# Side-chain chemistry at a minibinder interface with a RiboL-PSP-HEPN protein

A surface that mixes charged and nonpolar groups asks two things of a binder: it must cover the hydrocarbon, and it must offer partners to any polar groups it takes out of water. The site considered here, on a RiboL-PSP-HEPN domain-containing protein from Alphaproteobacteria, poses this problem across a set of helices and adjoining loops. The binder is an 82-residue miniprotein that meets it with two helices. Every structure and binding outcome below comes from computation rather than measurement.

Target sequence: MQHSIESRQRKLDTFFGRANAVKDDELKSDMARYGIVLVCGYVERCVEVIILDRLTTRAQPQVLQFIKTHFKKGTNYDCEAICQLLIRFDQAWSNAFRTTIEANEQWEASLTSAYAIRNSIAHGGEGNKGLPGVEAFYSDCKSIVAALIEATKK

Starting design: LELLEFRYMNLEADLEDYEYVLRKVRGVVRDLEGRGVRGQEYRERKEIEKIAAGKVRAARREMRETRRAIRRARRRARRASQ

Predicted complex (target, then binder):
Amino acid sequence: MQHSIESRQRKLDTFFGRANAVKDDELKSDMARYGIVLVCGYVERCVEVIILDRLTTRAQPQVLQFIKTHFKKGTNYDCEAICQLLIRFDQAWSNAFRTTIEANEQWEASLTSAYAIRNSIAHGGEGNKGLPGVEAFYSDCKSIVAALIEATKK
Amino acid sequence: LELLEFRYMNLEADLEDYEYVLRKVRGVVRDLEGRGVRGQEYRERKEIEKIAAGKVRAARREMRETRRAIRRARRRARRASQ
């Protein structure tokens, strides 16, 4: 699990490196918009993978129907949604994650902003966050994923 | 072309993640089967296995489609430069 998440992080780092080297303003703006989609997808996929991984070895008697339906399509996993998801499996997981997130409120703001911009893009809006801003969101989202991994270690 | 290449890289990460989960849950399912366990614990792991296998198949399909699109784009770029 940790190795594959690190591999995904390296791929996103490569994306941002190439995006920052682009000189054409229109293309750079397009890459920033795609970067938002990649960052949001990064969080969504990491939440899915971390939870599925943890559930492979834990008995969770009341969650079978939830597992069957929950991962059908993209879900906006903001920090509160993650806390509510974790409560379904282990209150201690949710408490640990919430403690870390409450100590780092800027992370939650970044993720909420990233989702808002992605939703604007999906409705035909232009998304107006520049590439450095998208990279800042990504940095905070990496911290959120690390917090989730740690909180679910038991 | 560059966006297609990044889409492929992202799909590779998806595949790696889901293949890891699939391998892990298959090991747990095989252990439960070897011990004769078939109750709720077994059914939960089988459902996780099904989900992970479906996501692996979807990622592989999308990777094939994206690779074909990349090859077409590269051929067009080479012809345009001649």

In the starting model, the binder's first helix runs from target F15, M31 and Y34, past target R8 and R45, to target D53 and T56. Its second helix lies against the target loop around A59 and Q60 and the helix bearing L64 and I67. Each variant is made from, and compared with, the best design so far.

## R7->I and Y18->H

Under R7->I and Y18->H, the predicted affinity of the binder moves downward. Binder R7 only grazes target Y34, whereas binder Y18 lies against target R45 and hydrogen-bonds to both it and E48. The variant yields no reliable pose, so its contacts are unknown. The shorter histidine may fail to reach the tyrosine's partners, but neither mutation is tested alone. The starting design is retained.

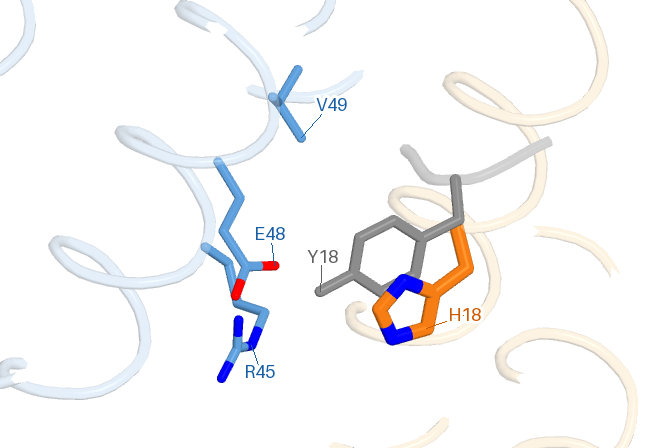
Y18->H beside target R45, E48 and V49, with the old side chain in gray, the new one in orange and target residues in blue. Here and below, any dashes link polar atoms that lie close in one sampled model; the text follows the consensus of the predictions, so the two can differ.

## N10->D and E44->F

The model estimates that N10->D with E44->F greatly boosts binding. Binder D10 keeps the asparagine's contact with target L38 and adds a salt bridge to target R8. On the second helix, F44 gives up the glutamate's hydrogen bond to the backbone of target Q60, but extends its packing from target Q60 and L64 to L55, A59 and P61. A carboxylate beside arginine and a ring on a largely nonpolar patch are both plausible gains, though their shares cannot be separated. Both are carried forward.

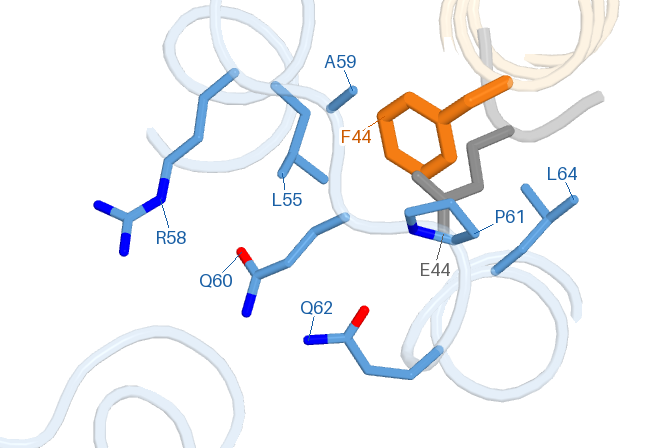
E44->F among target L55, A59, Q60, P61 and L64.

## D17->Y and V25->Q

The variant with D17->Y and V25->Q is expected to bind far more weakly than the best design so far. Binder D17, on the first helix, hydrogen-bonds to target S4, pairs with R8 and touches V49, while binder V25 rests on target T56. No dependable pose emerges after the mutations. Tyrosine may be too bulky for its site, or glutamine may replace valine's packing poorly. Neither is kept.

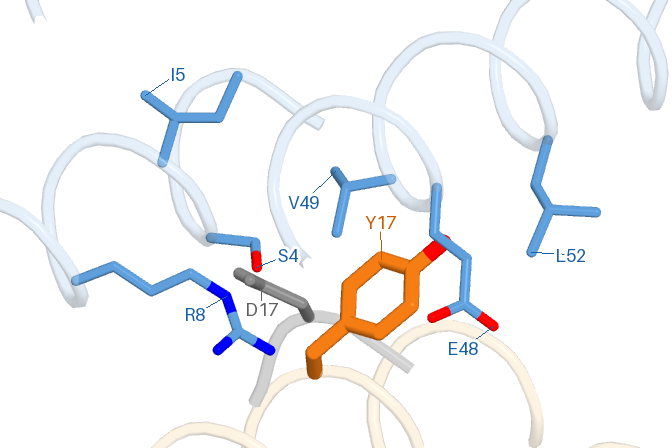
D17->Y with target S4, R8, V49 and their neighbors.

## E2->L

With E2->L, computed affinity rises. At the start of the first helix, the glutamate scarcely reaches target L27, whereas leucine settles against target M31. Turning a nearly idle charge into a hydrophobic contact probably extends the edge of the interface. L2 is carried forward.

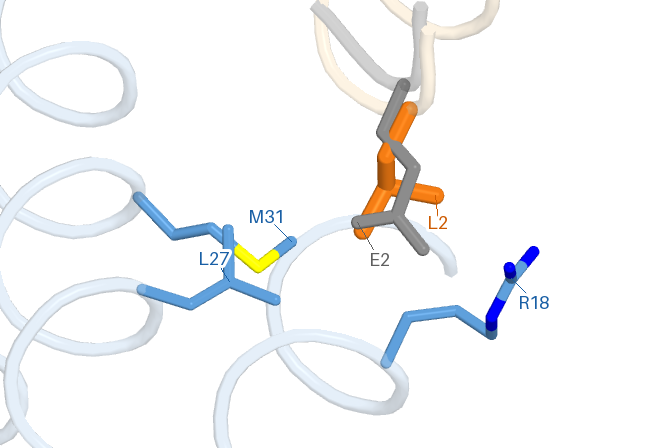
E2->L near target R18, L27 and M31.

## E62->Y

The model estimates that E62->Y leaves binding about the same. Binder E62, on the second helix, forms a salt bridge with target K73, and the tyrosine finds no lasting partner. That ion pair seems to contribute little, as is common where water competes for both charges. E62 stays.

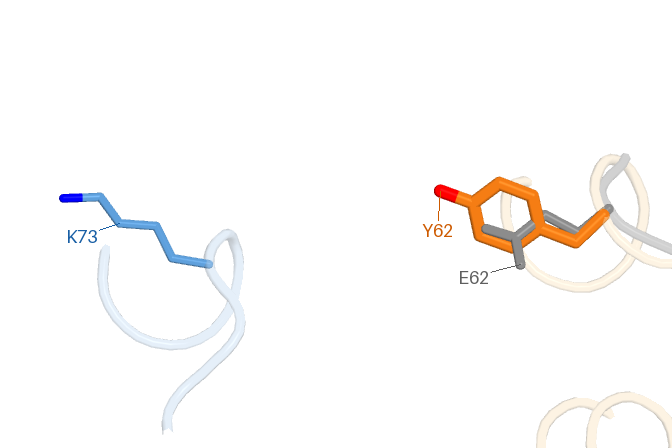
E62->Y beside target K73.

## D17->M

The D17->M variant is predicted to bind more strongly than the best design so far. The aspartate's hydrogen bond to target S4 and salt bridge to R8 give way to packing against target S4, R8, R45, C46 and V49. Flexible methionine can plausibly fit between the hydrocarbon stems of the arginines and reach the nonpolar residues, while binder D10 and D14 still balance the charge of target R8. Elsewhere, binder V21 gains contact with target V49, and binder K55 loses its salt bridge to target E48. M17 is carried forward.

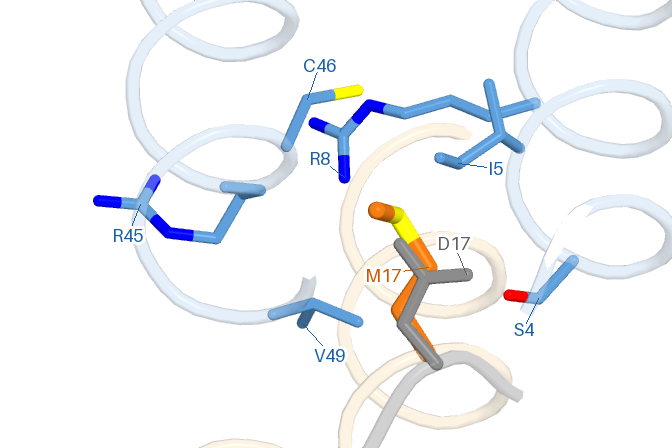
D17->M among target S4, R8, R45, C46 and V49.

## R7->K

Under R7->K, modelled affinity holds steady. Arginine and lysine at this first-helix position both merely brush target Y34, so the exchange preserves the charge and appears to disturb nothing of consequence. The binder keeps R7.

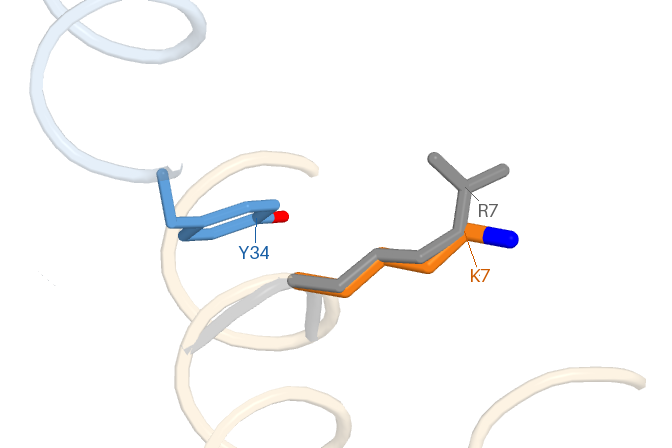
R7->K next to target Y34.

## E47->A

By the model's estimate, E47->A makes no appreciable difference to binding. Binder E47, on the second helix, lies across target L64, I67 and K68, of which alanine reaches only K68. Binder I51 also loses contact with target F71. The glutamate's packing apparently adds little, perhaps because holding a charge near nonpolar residues has its own cost. The mutation is not adopted.

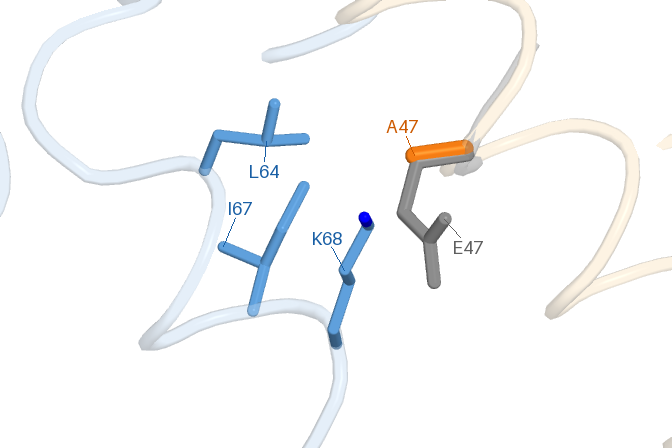
E47->A against target L64, I67 and K68.

## F44->E and I48->L

Combining F44->E with I48->L is expected to give much weaker binding than the best design so far. Binder F44 now spans target L55, A59, Q60, P61, V63, L64 and I67, whereas glutamate touches only Q60 and L64. Binder I48 sits on target L52 and L55, but leucine only skims target T56. The second helix thus loses much of its nonpolar packing, which is the likely cause, although the effect cannot be assigned to either mutation alone. F44 and I48 remain.

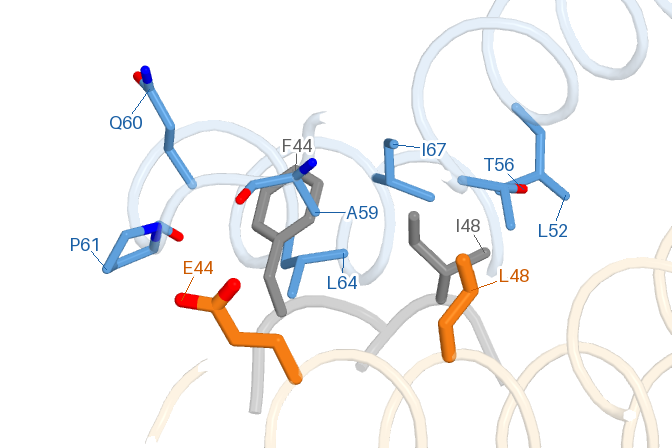
F44->E and I48->L with target L52, T56, Q60, P61, L64 and I67.

## A13->L and E47->D

Under A13->L and E47->D, predicted affinity falls. Binder L13 keeps the alanine's contact with target R8 and adds K11, while binder D47 retains target L64 but loses I67 and K68. Contacts also shift along the first helix: binder D14 gains a salt bridge to target R45, but binder L2, F6 and M17 lose touch with target M31, R18 and S4, respectively. Since position 47 tolerates alanine, shortening alone is an unlikely explanation. Leucine may nudge the helix, or aspartate may place its charge poorly. Both are set aside.

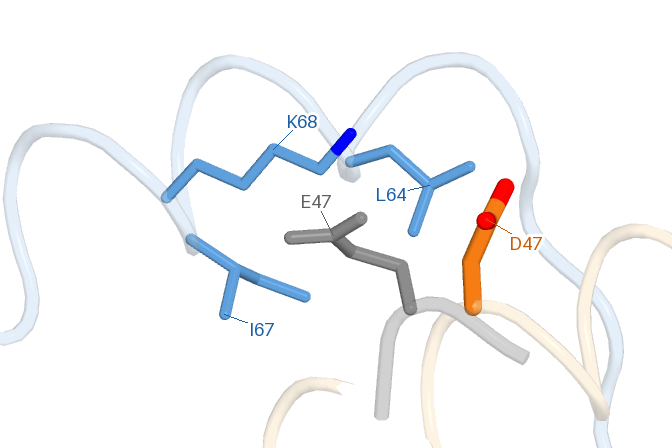
E47->D beside target L64, I67 and K68.

## M9->D

The model finds binding essentially unchanged by M9->D. Binder M9 rests against target K11, which the aspartate hardly reaches. That lysine instead trades a salt bridge with binder E16 for one with binder E12, and gains contact with binder A13. These first-helix neighbors may compensate for the lost packing. M9 is retained.

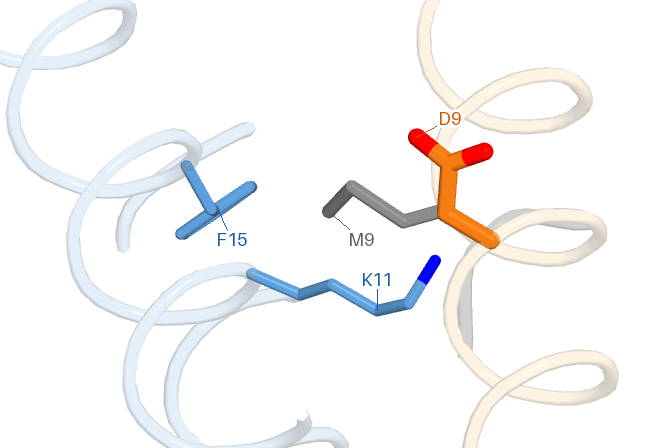
M9->D near target K11 and F15.

## F6->A

The F6->A variant is predicted to bind on par with the best design so far. Binder F6 contacts target F15, R18, M31 and Y34, and alanine keeps only F15 and Y34. However, binder L3 now meets target M31 and binder M9 meets target F15, so adjacent side chains seem to cover for the missing ring. The design keeps F6.

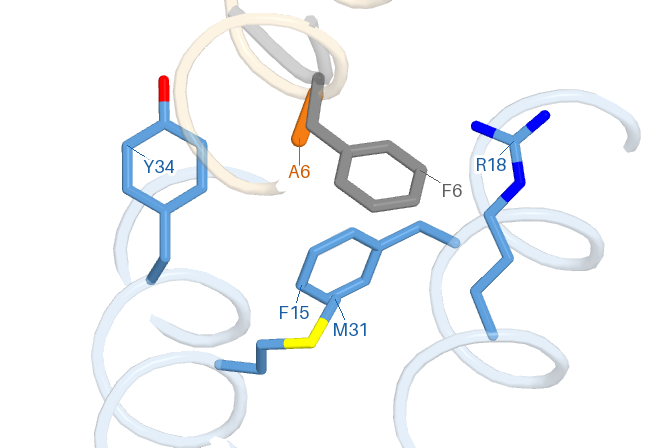
F6->A among target F15, R18, M31 and Y34.

## R43->I

With R43->I, computed affinity stays about where it is. Both side chains make only glancing contact with target L64 from the second helix, and binder I48 loses its contact with target L52. Added hydrophobicity presumably offers little where it cannot be buried. R43 stays.

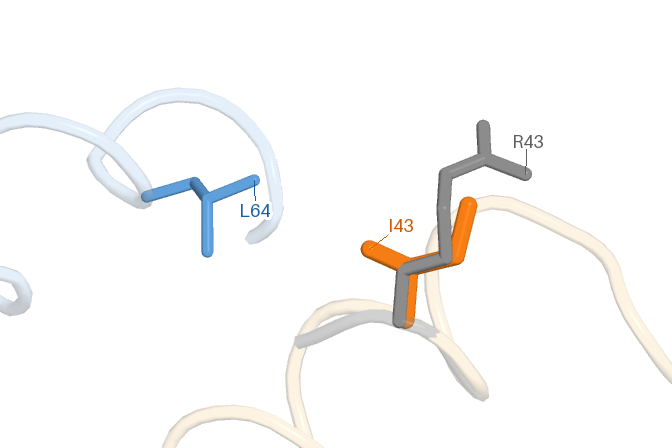
R43->I next to target L64.

## M17->Q and K55->W

The model estimates that M17->Q with K55->W sharply diminishes binding. The binder also adopts a different pose. Its Q17 leaves the methionine's site and only grazes target V37, L38, G41, Y42 and R45. Binder K55 hydrogen-bonds to the backbone of target F71, whereas W55 lies on a separate patch, target K11, F15 and L38. A polar amide may suit position 17 poorly, or tryptophan may favor the other placement; the rearranged contacts cannot distinguish these. Neither mutation is kept.

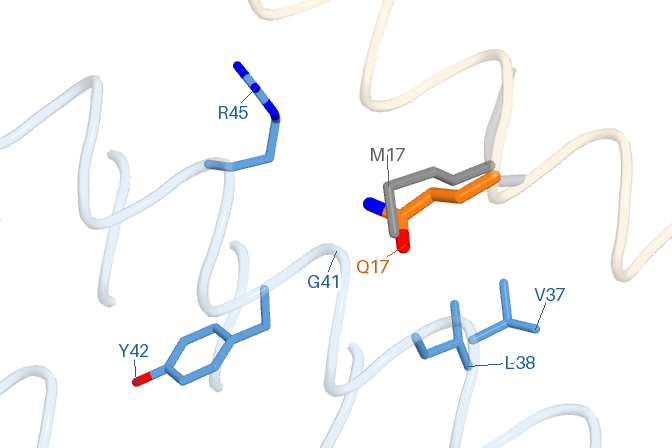
M17->Q, with the old binder laid onto the new pose, near target V37, L38, G41, Y42 and R45.

## R45->F

The variant with binder R45->F is expected to bind far more weakly than the best design so far. This second-helix arginine hydrogen-bonds to the backbone of target T56 and T57 and touches A59. Phenylalanine contacts target T56 and A59 but has no side-chain donor. The target helix ends here, where backbone carbonyls typically lack partners, so the lost hydrogen bonds are the likely cause. Some first-helix packing also goes, including that of binder M17 with target C46. The arginine is retained.

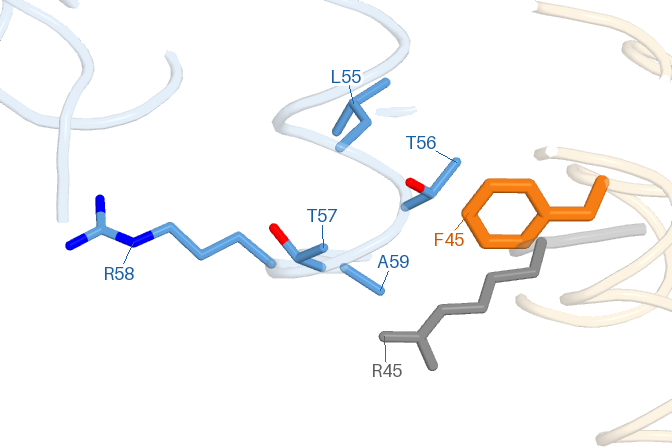
Binder R45->F beside target L55, T56, T57, R58 and A59.

## M17->Y

Under M17->Y, predicted affinity drops steeply. Binder M17 fits among target S4, R8, R45, C46 and V49, but the tyrosine variant cannot be placed with confidence. This echoes the earlier variant containing Y17, now without a second mutation. A site that accommodates aspartate and favors methionine probably lacks room for a rigid ring. M17 remains.

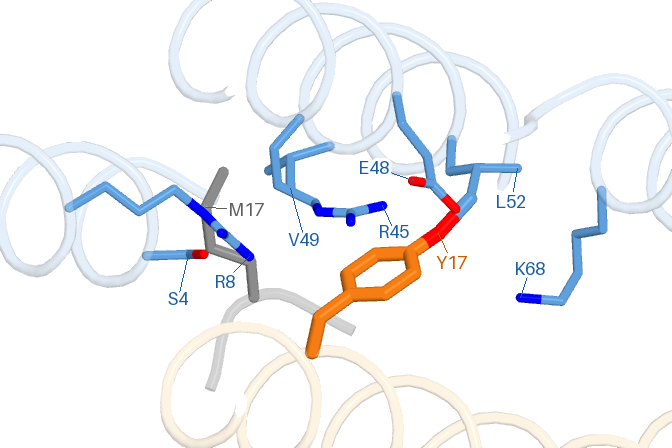
M17->Y with target S4, R8, R45, E48, V49 and L52.

## E41->K

According to the model, E41->K leaves binding much the same. Binder E41, on the second helix, touches target A59, and lysine touches both A59 and P61. Neither forms a salt bridge to the target, which may explain why reversing the charge matters so little. The mutation is not carried forward.

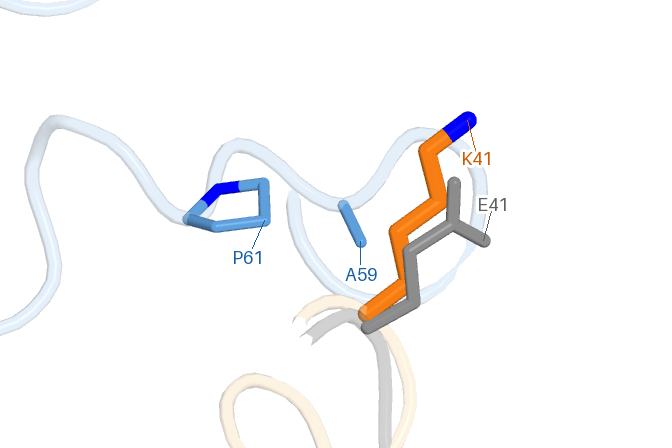
E41->K near target A59 and P61.

## I48->Y

The I48->Y variant is predicted to bind much more weakly than the best design so far. Binder I48 nestles against target L52 and L55, and with tyrosine there is no trustworthy pose to inspect. A longer, hydroxyl-bearing ring may not fit where the helices meet through compact aliphatic side chains. I48 is kept.

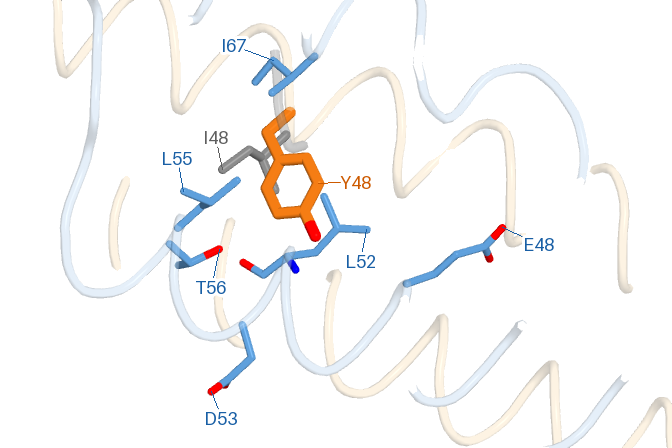
I48->Y, with the variant laid onto the earlier design's pose, among target L52, L55, T56 and I67.

## The final design and the preferences of the site

The best design overall carries E2->L, N10->D, D17->M and E44->F. It is predicted to bind far more strongly than the starting design, and its interface is modelled with confidence.

Final design: LLLLEFRYMDLEADLEMYEYVLRKVRGVVRDLEGRGVRGQEYRFRKEIEKIAAGKVRAARREMRETRRAIRRARRRARRASQ

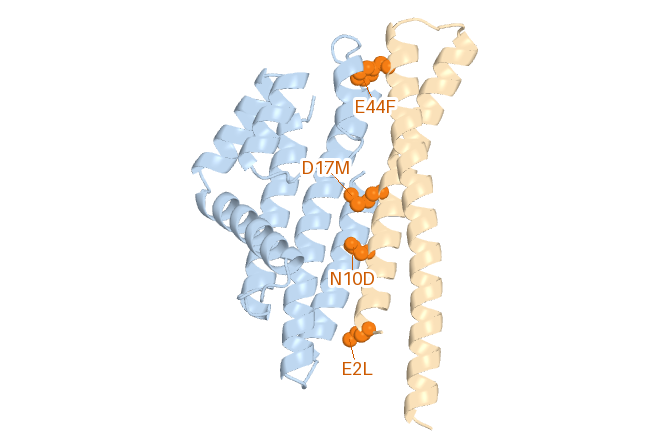
The final complex, with the target in pale blue, the binder in pale orange and side chains that differ from the start as orange spheres.

On the binder's first helix, the predictions favor a flexible, nonpolar methionine at position 17, reaching target C46 and V49, and a leucine at position 2 against target M31. The favored design also pairs binder D10 and D14 with target R8 and keeps binder Y18 hydrogen-bonded to target R45 and E48, although no variant isolates these contributions.

On the second helix, they favor arginine at position 45 to bond with the backbone of target T56 and T57, and a compact isoleucine at 48 against target L52 and L55. Phenylalanine at 44, covering the patch around target P61 and L64, is supported by paired mutations in both directions.

Binder positions 6, 7, 9, 41, 43, 47 and 62 each tolerate the single substitution tried, without predicted gain. The predictions disfavor tyrosine at 17 or 48 and phenylalanine at 45. Overall, they favor nonpolar side chains sized to the space available, with polar partners preserved for target R8 and the backbone at the helix end.